Substitutions in a minibinder against an M67 family metallopeptidase

The target was an M67 family metallopeptidase from Chloroflexota.

Target sequence: MTNFYLNLGTYTEICSHAASQSSAEVCGLIGGCWKPFDRAAFGEQVISIPNIAAQPEVTFLMEPRAQVQAMTRFAKAGLDTIGIFHSHPKGMDRPSQTDIRECAYPDVIFLIVCPAIYAEWTAERPPTINGMVMTAWRIRNGEATAVTIKVSE

Starting binder sequence: NKDLEVNLKVLREILEGLKSQKKKKDVSEASKKERAKQVEIEIKIFIEEAGLTPSELEKLIEKLQ

Structure prediction before any mutation:
Amino acid sequence: MTNFYLNLGTYTEICSHAASQSSAEVCGLIGGCWKPFDRAAFGEQVISIPNIAAQPEVTFLMEPRAQVQAMTRFAKAGLDTIGIFHSHPKGMDRPSQTDIRECAYPDVIFLIVCPAIYAEWTAERPPTINGMVMTAWRIRNGEATAVTIKVSE
Amino acid sequence: NKDLEVNLKVLREILEGLKSQKKKKDVSEASKKERAKQVEIEIKIFIEEAGLTPSELEKLIEKLQ
């Protein structure tokens, strides 16, 4: 199983961004490196992308120019696109059936940011920042499998 | 060539989204068609942002084979 690593600054930035938008899903991409020998992925850069969905309170659609520009910026930095995040401002800590059906990048780690009050507590749960917590998922064959997030200082 | 490697990586990542959507069993044909339109938009933006000529795009596609 792959662990997904984020430094505290990056984790805090994403949680704080989601917390600032209580009525709409935020979304974006994470660039980084796969370390398959170590069963790890390392998120190194985050780029938030405008959500242009028709109903942004319950779904997300990344603005396509910003999306392509983010992917290009990662590639120029020698990074892969390894993560896609979005928030569930009033939703659960797991991907919805819509998230699972519409996941465009099955090999990329899918991250959910939600209010901690809606998230299941586990010993492996990463820190709550500004009332928000992240979970990570690998989505394959219509199934979401949990990925552990490791936050380092 | 650095630009070539960057462009191949980005194009490959965009196209993986199309392949994944095609295989999903619980997705309507209308939803698959909408995802294909989104991938087409992403490719058009990629060509524009990368400044690719048709000849250069053909070479990229050949290398993805």

All structures and binding outcomes described here were computed, not measured.

1. The first candidate carried K9E, E13S and E48Q. In helix 1, K9 had formed a salt bridge with target D80, and E13 had hydrogen-bonded to target T81; in helix 2, E48 had paired with target R65. Predicted binding was far weaker than for the starting design, which remained the running best. The binder could not be placed reliably. Removing the salt bridges and putting an acid near target D80 may have contributed.

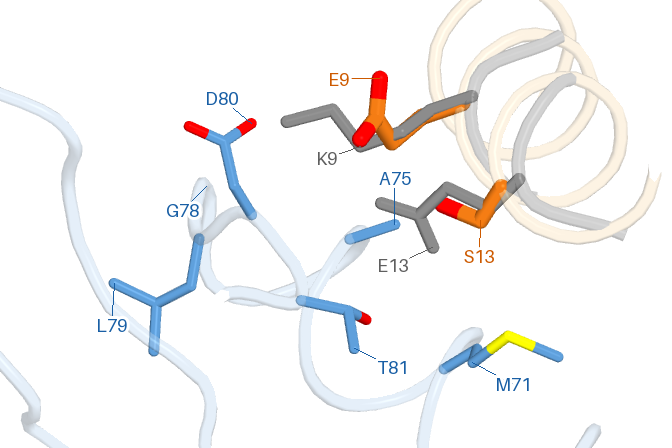
E13S and K9E near target M71, D80 and T81, with old side chains gray, new ones orange and target residues blue. Here and below, any dashes link polar atoms that lie close in one sampled model; the text counts only contacts that most of the models share.

2. K24N, E42Q and F46Q came next. Loop residue K24 had hydrogen-bonded to the backbone of target R101 and C103, E42 had hydrogen-bonded to target Q67, and F46 had grazed target V68. The modelled interface deteriorated sharply. Q42 kept its hydrogen bond and Q46 rested against V68, but the shorter N24 lost the backbone bonds, possibly loosening the loop.

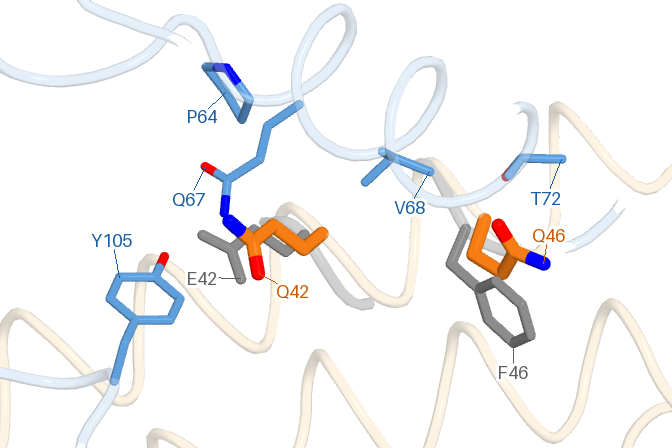
E42Q and F46Q beside target Q67, V68 and T72.

3. This candidate combined S20V, K24W and F46I, at positions that had touched target P106, the R101 and C103 backbone, and V68, respectively. It was predicted to diminish binding. V20 and I46 retained their partners, while W24 spread over target C103, P106 and I139 to N141. The broader contact perhaps failed to replace the lysine's hydrogen bonds.

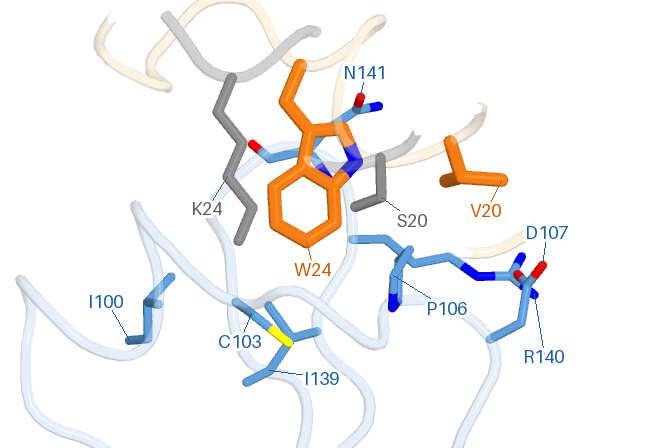
K24W and S20V near target C103, P106 and I139 to N141.

4. E13M, R35I and F46W replaced side chains that had met target M71 and T81, A104, and V68, respectively. Predicted binding was much weaker. M13 reached target T81, Y105 and V108, I35 lay against P64, and W46 against T72. Binder E48 and E49 both lost their salt bridges to target R65, suggesting an unfavorable shift of helix 2.

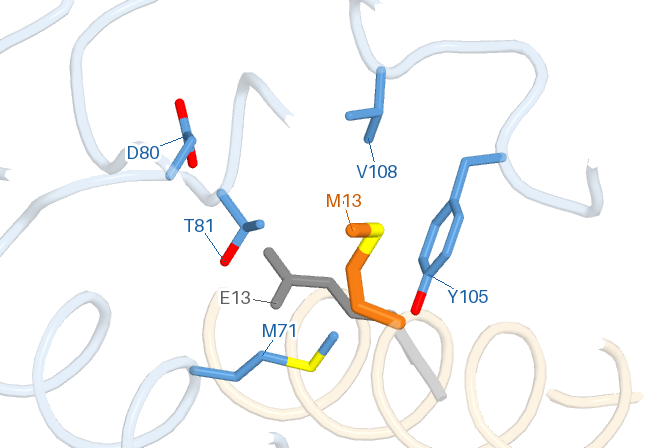
E13M among target M71, T81, Y105 and V108.

5. The substitutions were V6I, K24Q and R35G. V6 had sat against target A75 and K76, K24 had bonded to the target backbone, and R35 had leaned on target A104. The modelled interface deteriorated. I6 kept the same partners, but Q24 only brushed target C103 and G35 made no lasting contact. Those losses, or glycine's tendency to destabilize helices, could account for the result.

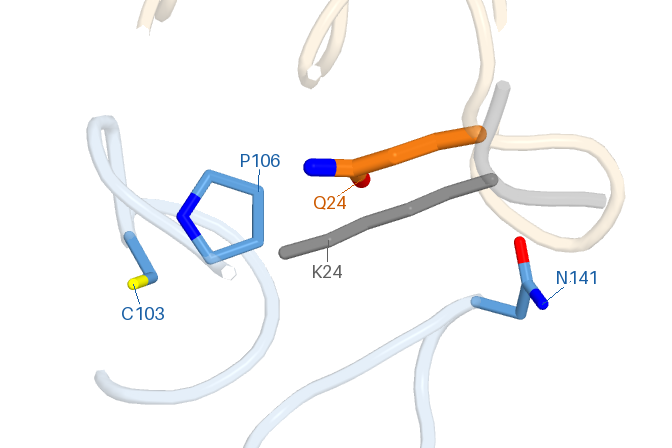
K24Q near target C103, P106 and N141, with the old binder laid onto the new pose.

6. K2Q and V10I both lay in helix 1, where K2 had no persistent partner and V10 touched target M71 and T72. The pair was predicted to diminish binding. Q2 reached target K76, and I10 contacted T72 and A75 but no longer M71. Valine may have fitted that spot better, although its effect was not isolated.

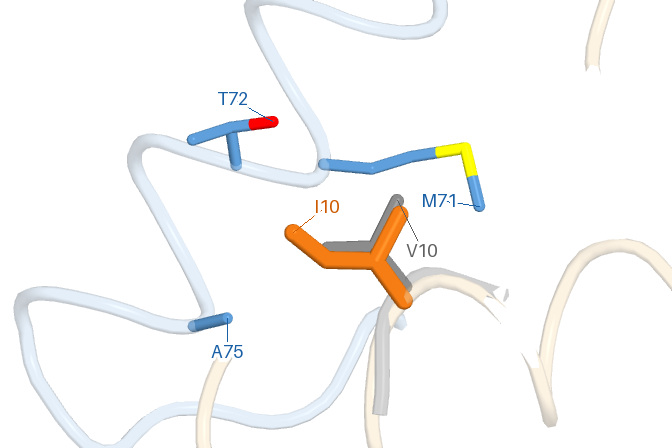
V10I beside target M71, T72 and A75.

7. V6A, D26N and I45S were applied together. V6 had touched target A75 and K76, D26 had skimmed R101, and I45 had covered P64, R65 and V68. Predicted binding fell steeply. A6 and N26 kept their neighbors, and binder R35 gained a salt bridge to target E102. However, S45 lost target P64, and binder E49 lost its bonds to target R65 and Q69. Serine probably supplied too little nonpolar surface.

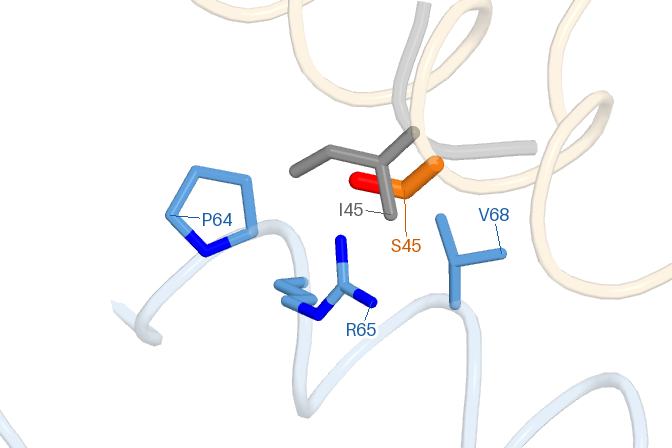
I45S facing target P64, R65 and V68.

8. D26M and I45L altered the same light contact with target R101 and the same patch at P64, R65 and V68. The modelled interface deteriorated greatly. M26 found no stable partner, L45 lost target V68, and binder K24 lost its backbone hydrogen bonds. Either a disturbed loop or leucine's different branching could have been responsible.

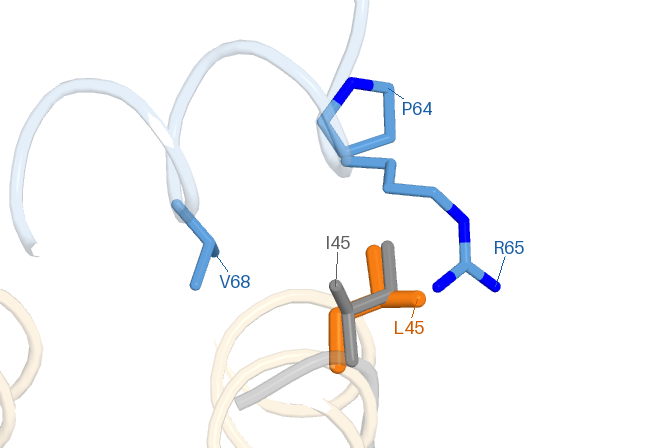
I45L facing target P64, R65 and V68.

9. This candidate carried E13L, G17I and D26N. E13 had touched target M71 and bonded to T81 while sitting near the like-charged D80; G17 had just reached target A104 and Y105, and D26 had grazed R101. Predicted binding was stronger, and all three substitutions entered the running best. L13 nestled against target M71, T81 and Y105, and I17 against A104 and Y105. N26 stayed marginal, while binder R35 paired with target E102. Filling a nonpolar patch and relieving charge repulsion plausibly helped, but serine and methionine had also removed that charge in unfavorable candidates, so shape or the accompanying substitutions probably mattered.

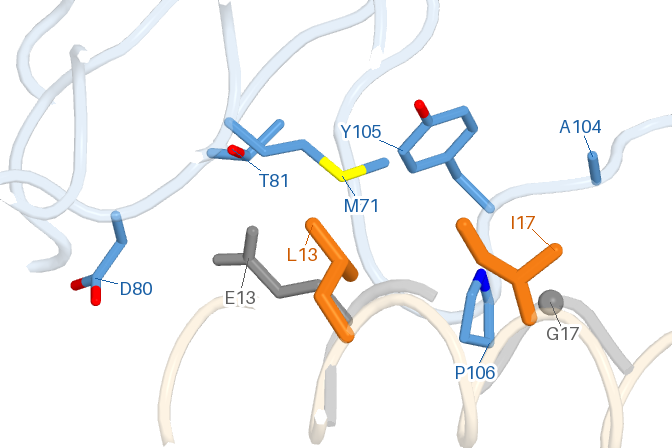
E13L and G17I beside target M71, T81, A104 and Y105.

10. R35F and I45F put aromatic rings where R35 had paired with target E102 and I45 had covered P64, R65 and V68. They were predicted to diminish binding substantially relative to the new running best. F35 gave up the salt bridge and merely brushed target A104. F45 kept its partners, but binder E49 lost target R65 and Q69, perhaps displaced by the ring's bulk.

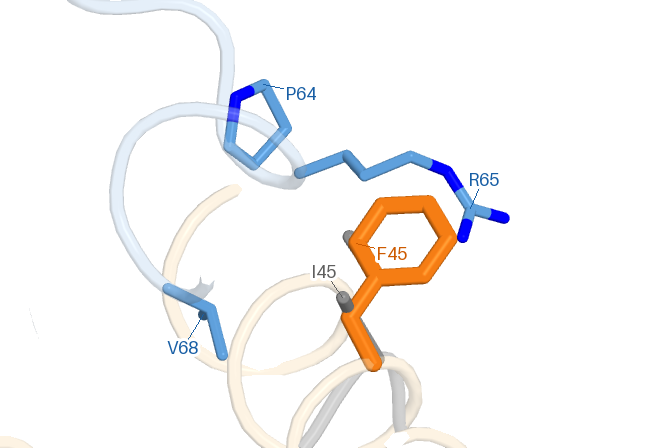
I45F facing target P64, R65 and V68.

11. V6D, R35Y and E48Y replaced the valine beside target A75 and K76 and the residues salt-bridged to target E102 and R65. Predicted binding was far weaker. No dependable pose emerged, so new contacts could not be read. Losing charge pairs while adding an acid at a nonpolar contact was a plausible cause.

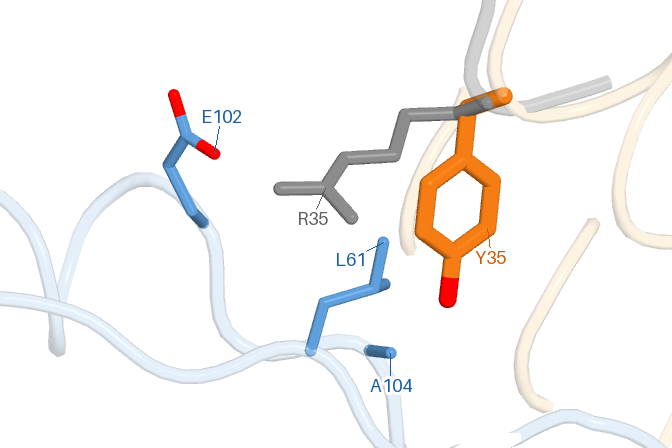
R35Y near target L61, E102 and A104, with the variant laid onto the earlier design's pose.

12. I17T and E49R followed. I17 had lain against target A104 and Y105, and E49 had bonded to target R65 and Q69. The modelled interface deteriorated severely. T17 hydrogen-bonded to the A104 backbone but lost Y105, and R49 placed a positive charge beside R65. Binder R35 also lost its salt bridge. Repulsion and reduced nonpolar contact likely outweighed the new bond.

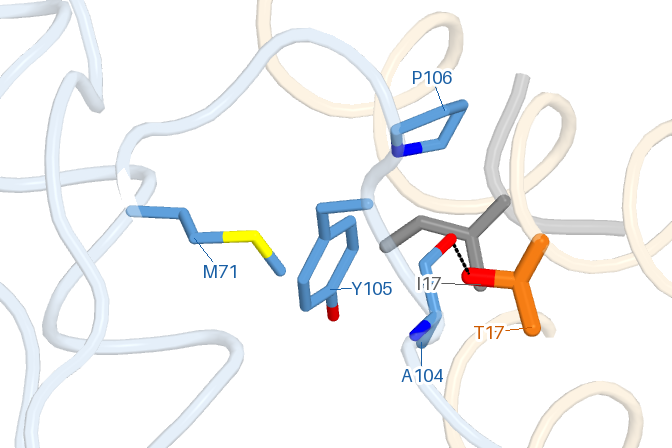
I17T near target A104, Y105 and P106.

13. I17F and I45S changed the isoleucines facing target A104 and Y105, and P64, R65 and V68. A large drop in binding was predicted. F17 kept its partners, whereas S45 lost target P64 and binder E49 lost its bonds to target R65 and Q69. The echo of candidate 7 implicated the serine, leaving phenylalanine's own effect uncertain.

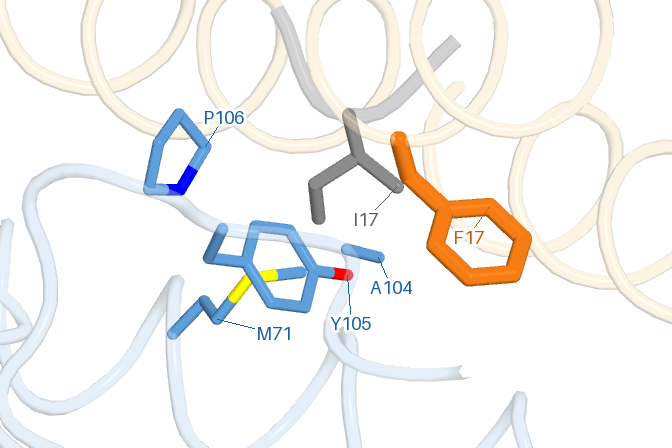
I17F near target A104, Y105 and P106.

14. S31K and Q38L both lay in helix 2. S31 had lacked a consistent partner, and Q38 had lightly touched target L61, M62 and P64. The pair was predicted to boost binding and was carried into the running best. L38 settled against target L61, while K31 only grazed E102. A leucine-to-leucine contact and a positive charge near that acid may each have helped.

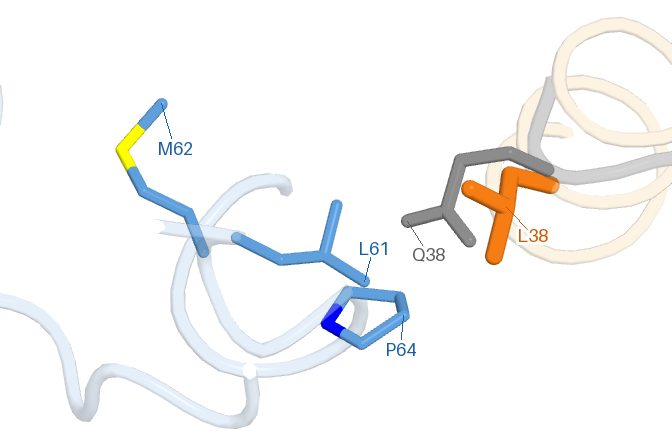
Q38L beside target L61, M62 and P64.

15. The next candidate combined I17M, E42Y and I45M. I17 had touched target A104 and Y105, E42 had met Q67 and V68, and I45 had covered P64, R65 and V68. Predicted binding was weaker. Both methionines kept those partners, and Y42 retained a hydrogen bond to Q67 while adding P64. Binder L13 lost target Y105, and binder K24 lost its bond to target C103, but with contacts gained elsewhere, the cause was unclear.

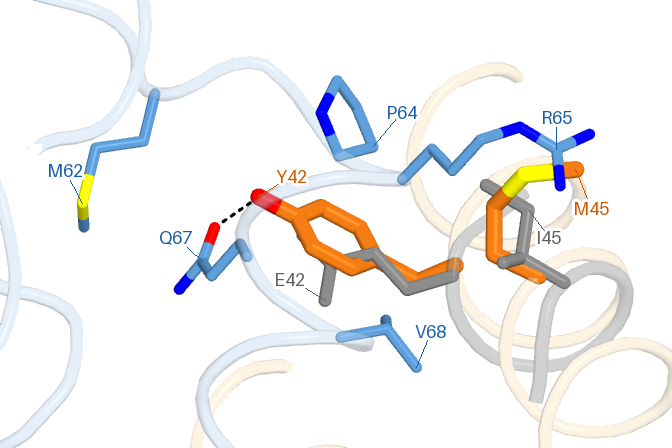
E42Y and I45M near target P64, R65, Q67 and V68.

16. R35L, L38Y and I41Y replaced the helix 2 residues that had engaged target E102, L61 and P64, respectively. The modelled interface deteriorated drastically. The binder's placement was too uncertain to assign contacts. The tyrosines may have crowded this surface, and leucine could not keep the salt bridge.

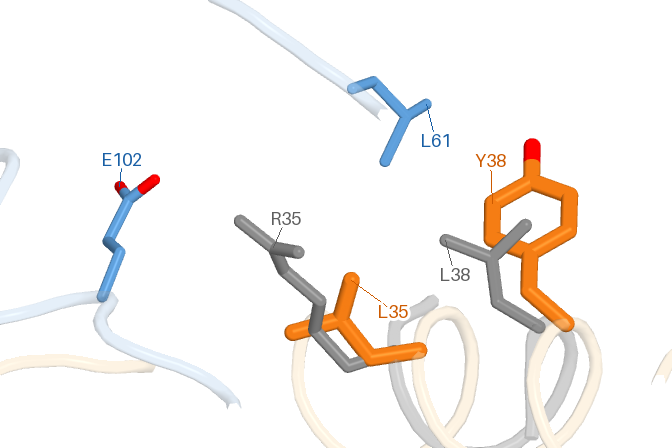
R35L and L38Y near target L61 and E102, with the variant laid onto the earlier design's pose.

The best design overall was candidate 14, carrying E13L, G17I, D26N, S31K and Q38L. Its interface was modelled with confidence, and its predicted binding was stronger than that of the starting design.

Final binder sequence: NKDLEVNLKVLRLILEILKSQKKKKNVSEAKKKERAKLVEIEIKIFIEEAGLTPSELEKLIEKLQ

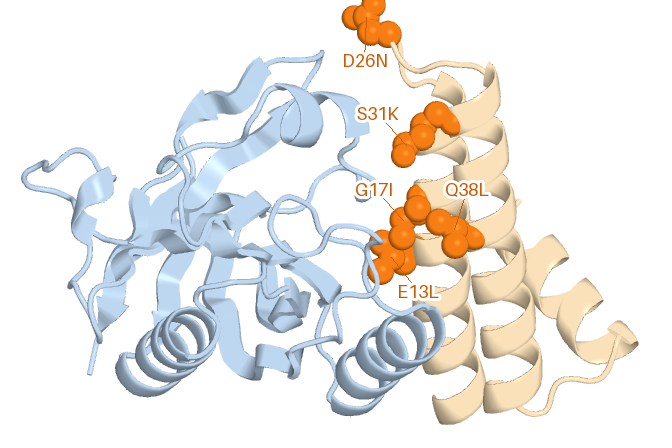
The final complex, with the target pale blue, the binder pale orange and side chains that differ from the start as orange spheres.

The predictions favored aliphatic side chains along both binder helices. In helix 1, V6 and V10 covered target M71, T72, A75 and K76, while L13, I14 and I17 covered M71, T81, A104 and Y105. In helix 2, L38 met target L61, I41 met P64, and I45 spanned P64, R65 and V68. Every candidate that replaced I45 had weaker predicted binding, even with leucine.

Around these contacts, the predictions favored complementary charges: binder K9 for target D80, R35 for E102, and E48 and E49 for R65. They also favored keeping binder K24 and E42, which hydrogen-bonded to the target's C103 backbone and Q67. They disfavored candidates with like charges beside target D80 or R65, small polar residues at binder positions 17 or 45, or added aromatic rings at the interface. Because substitutions always came in groups, these preferences were inferences rather than isolated effects.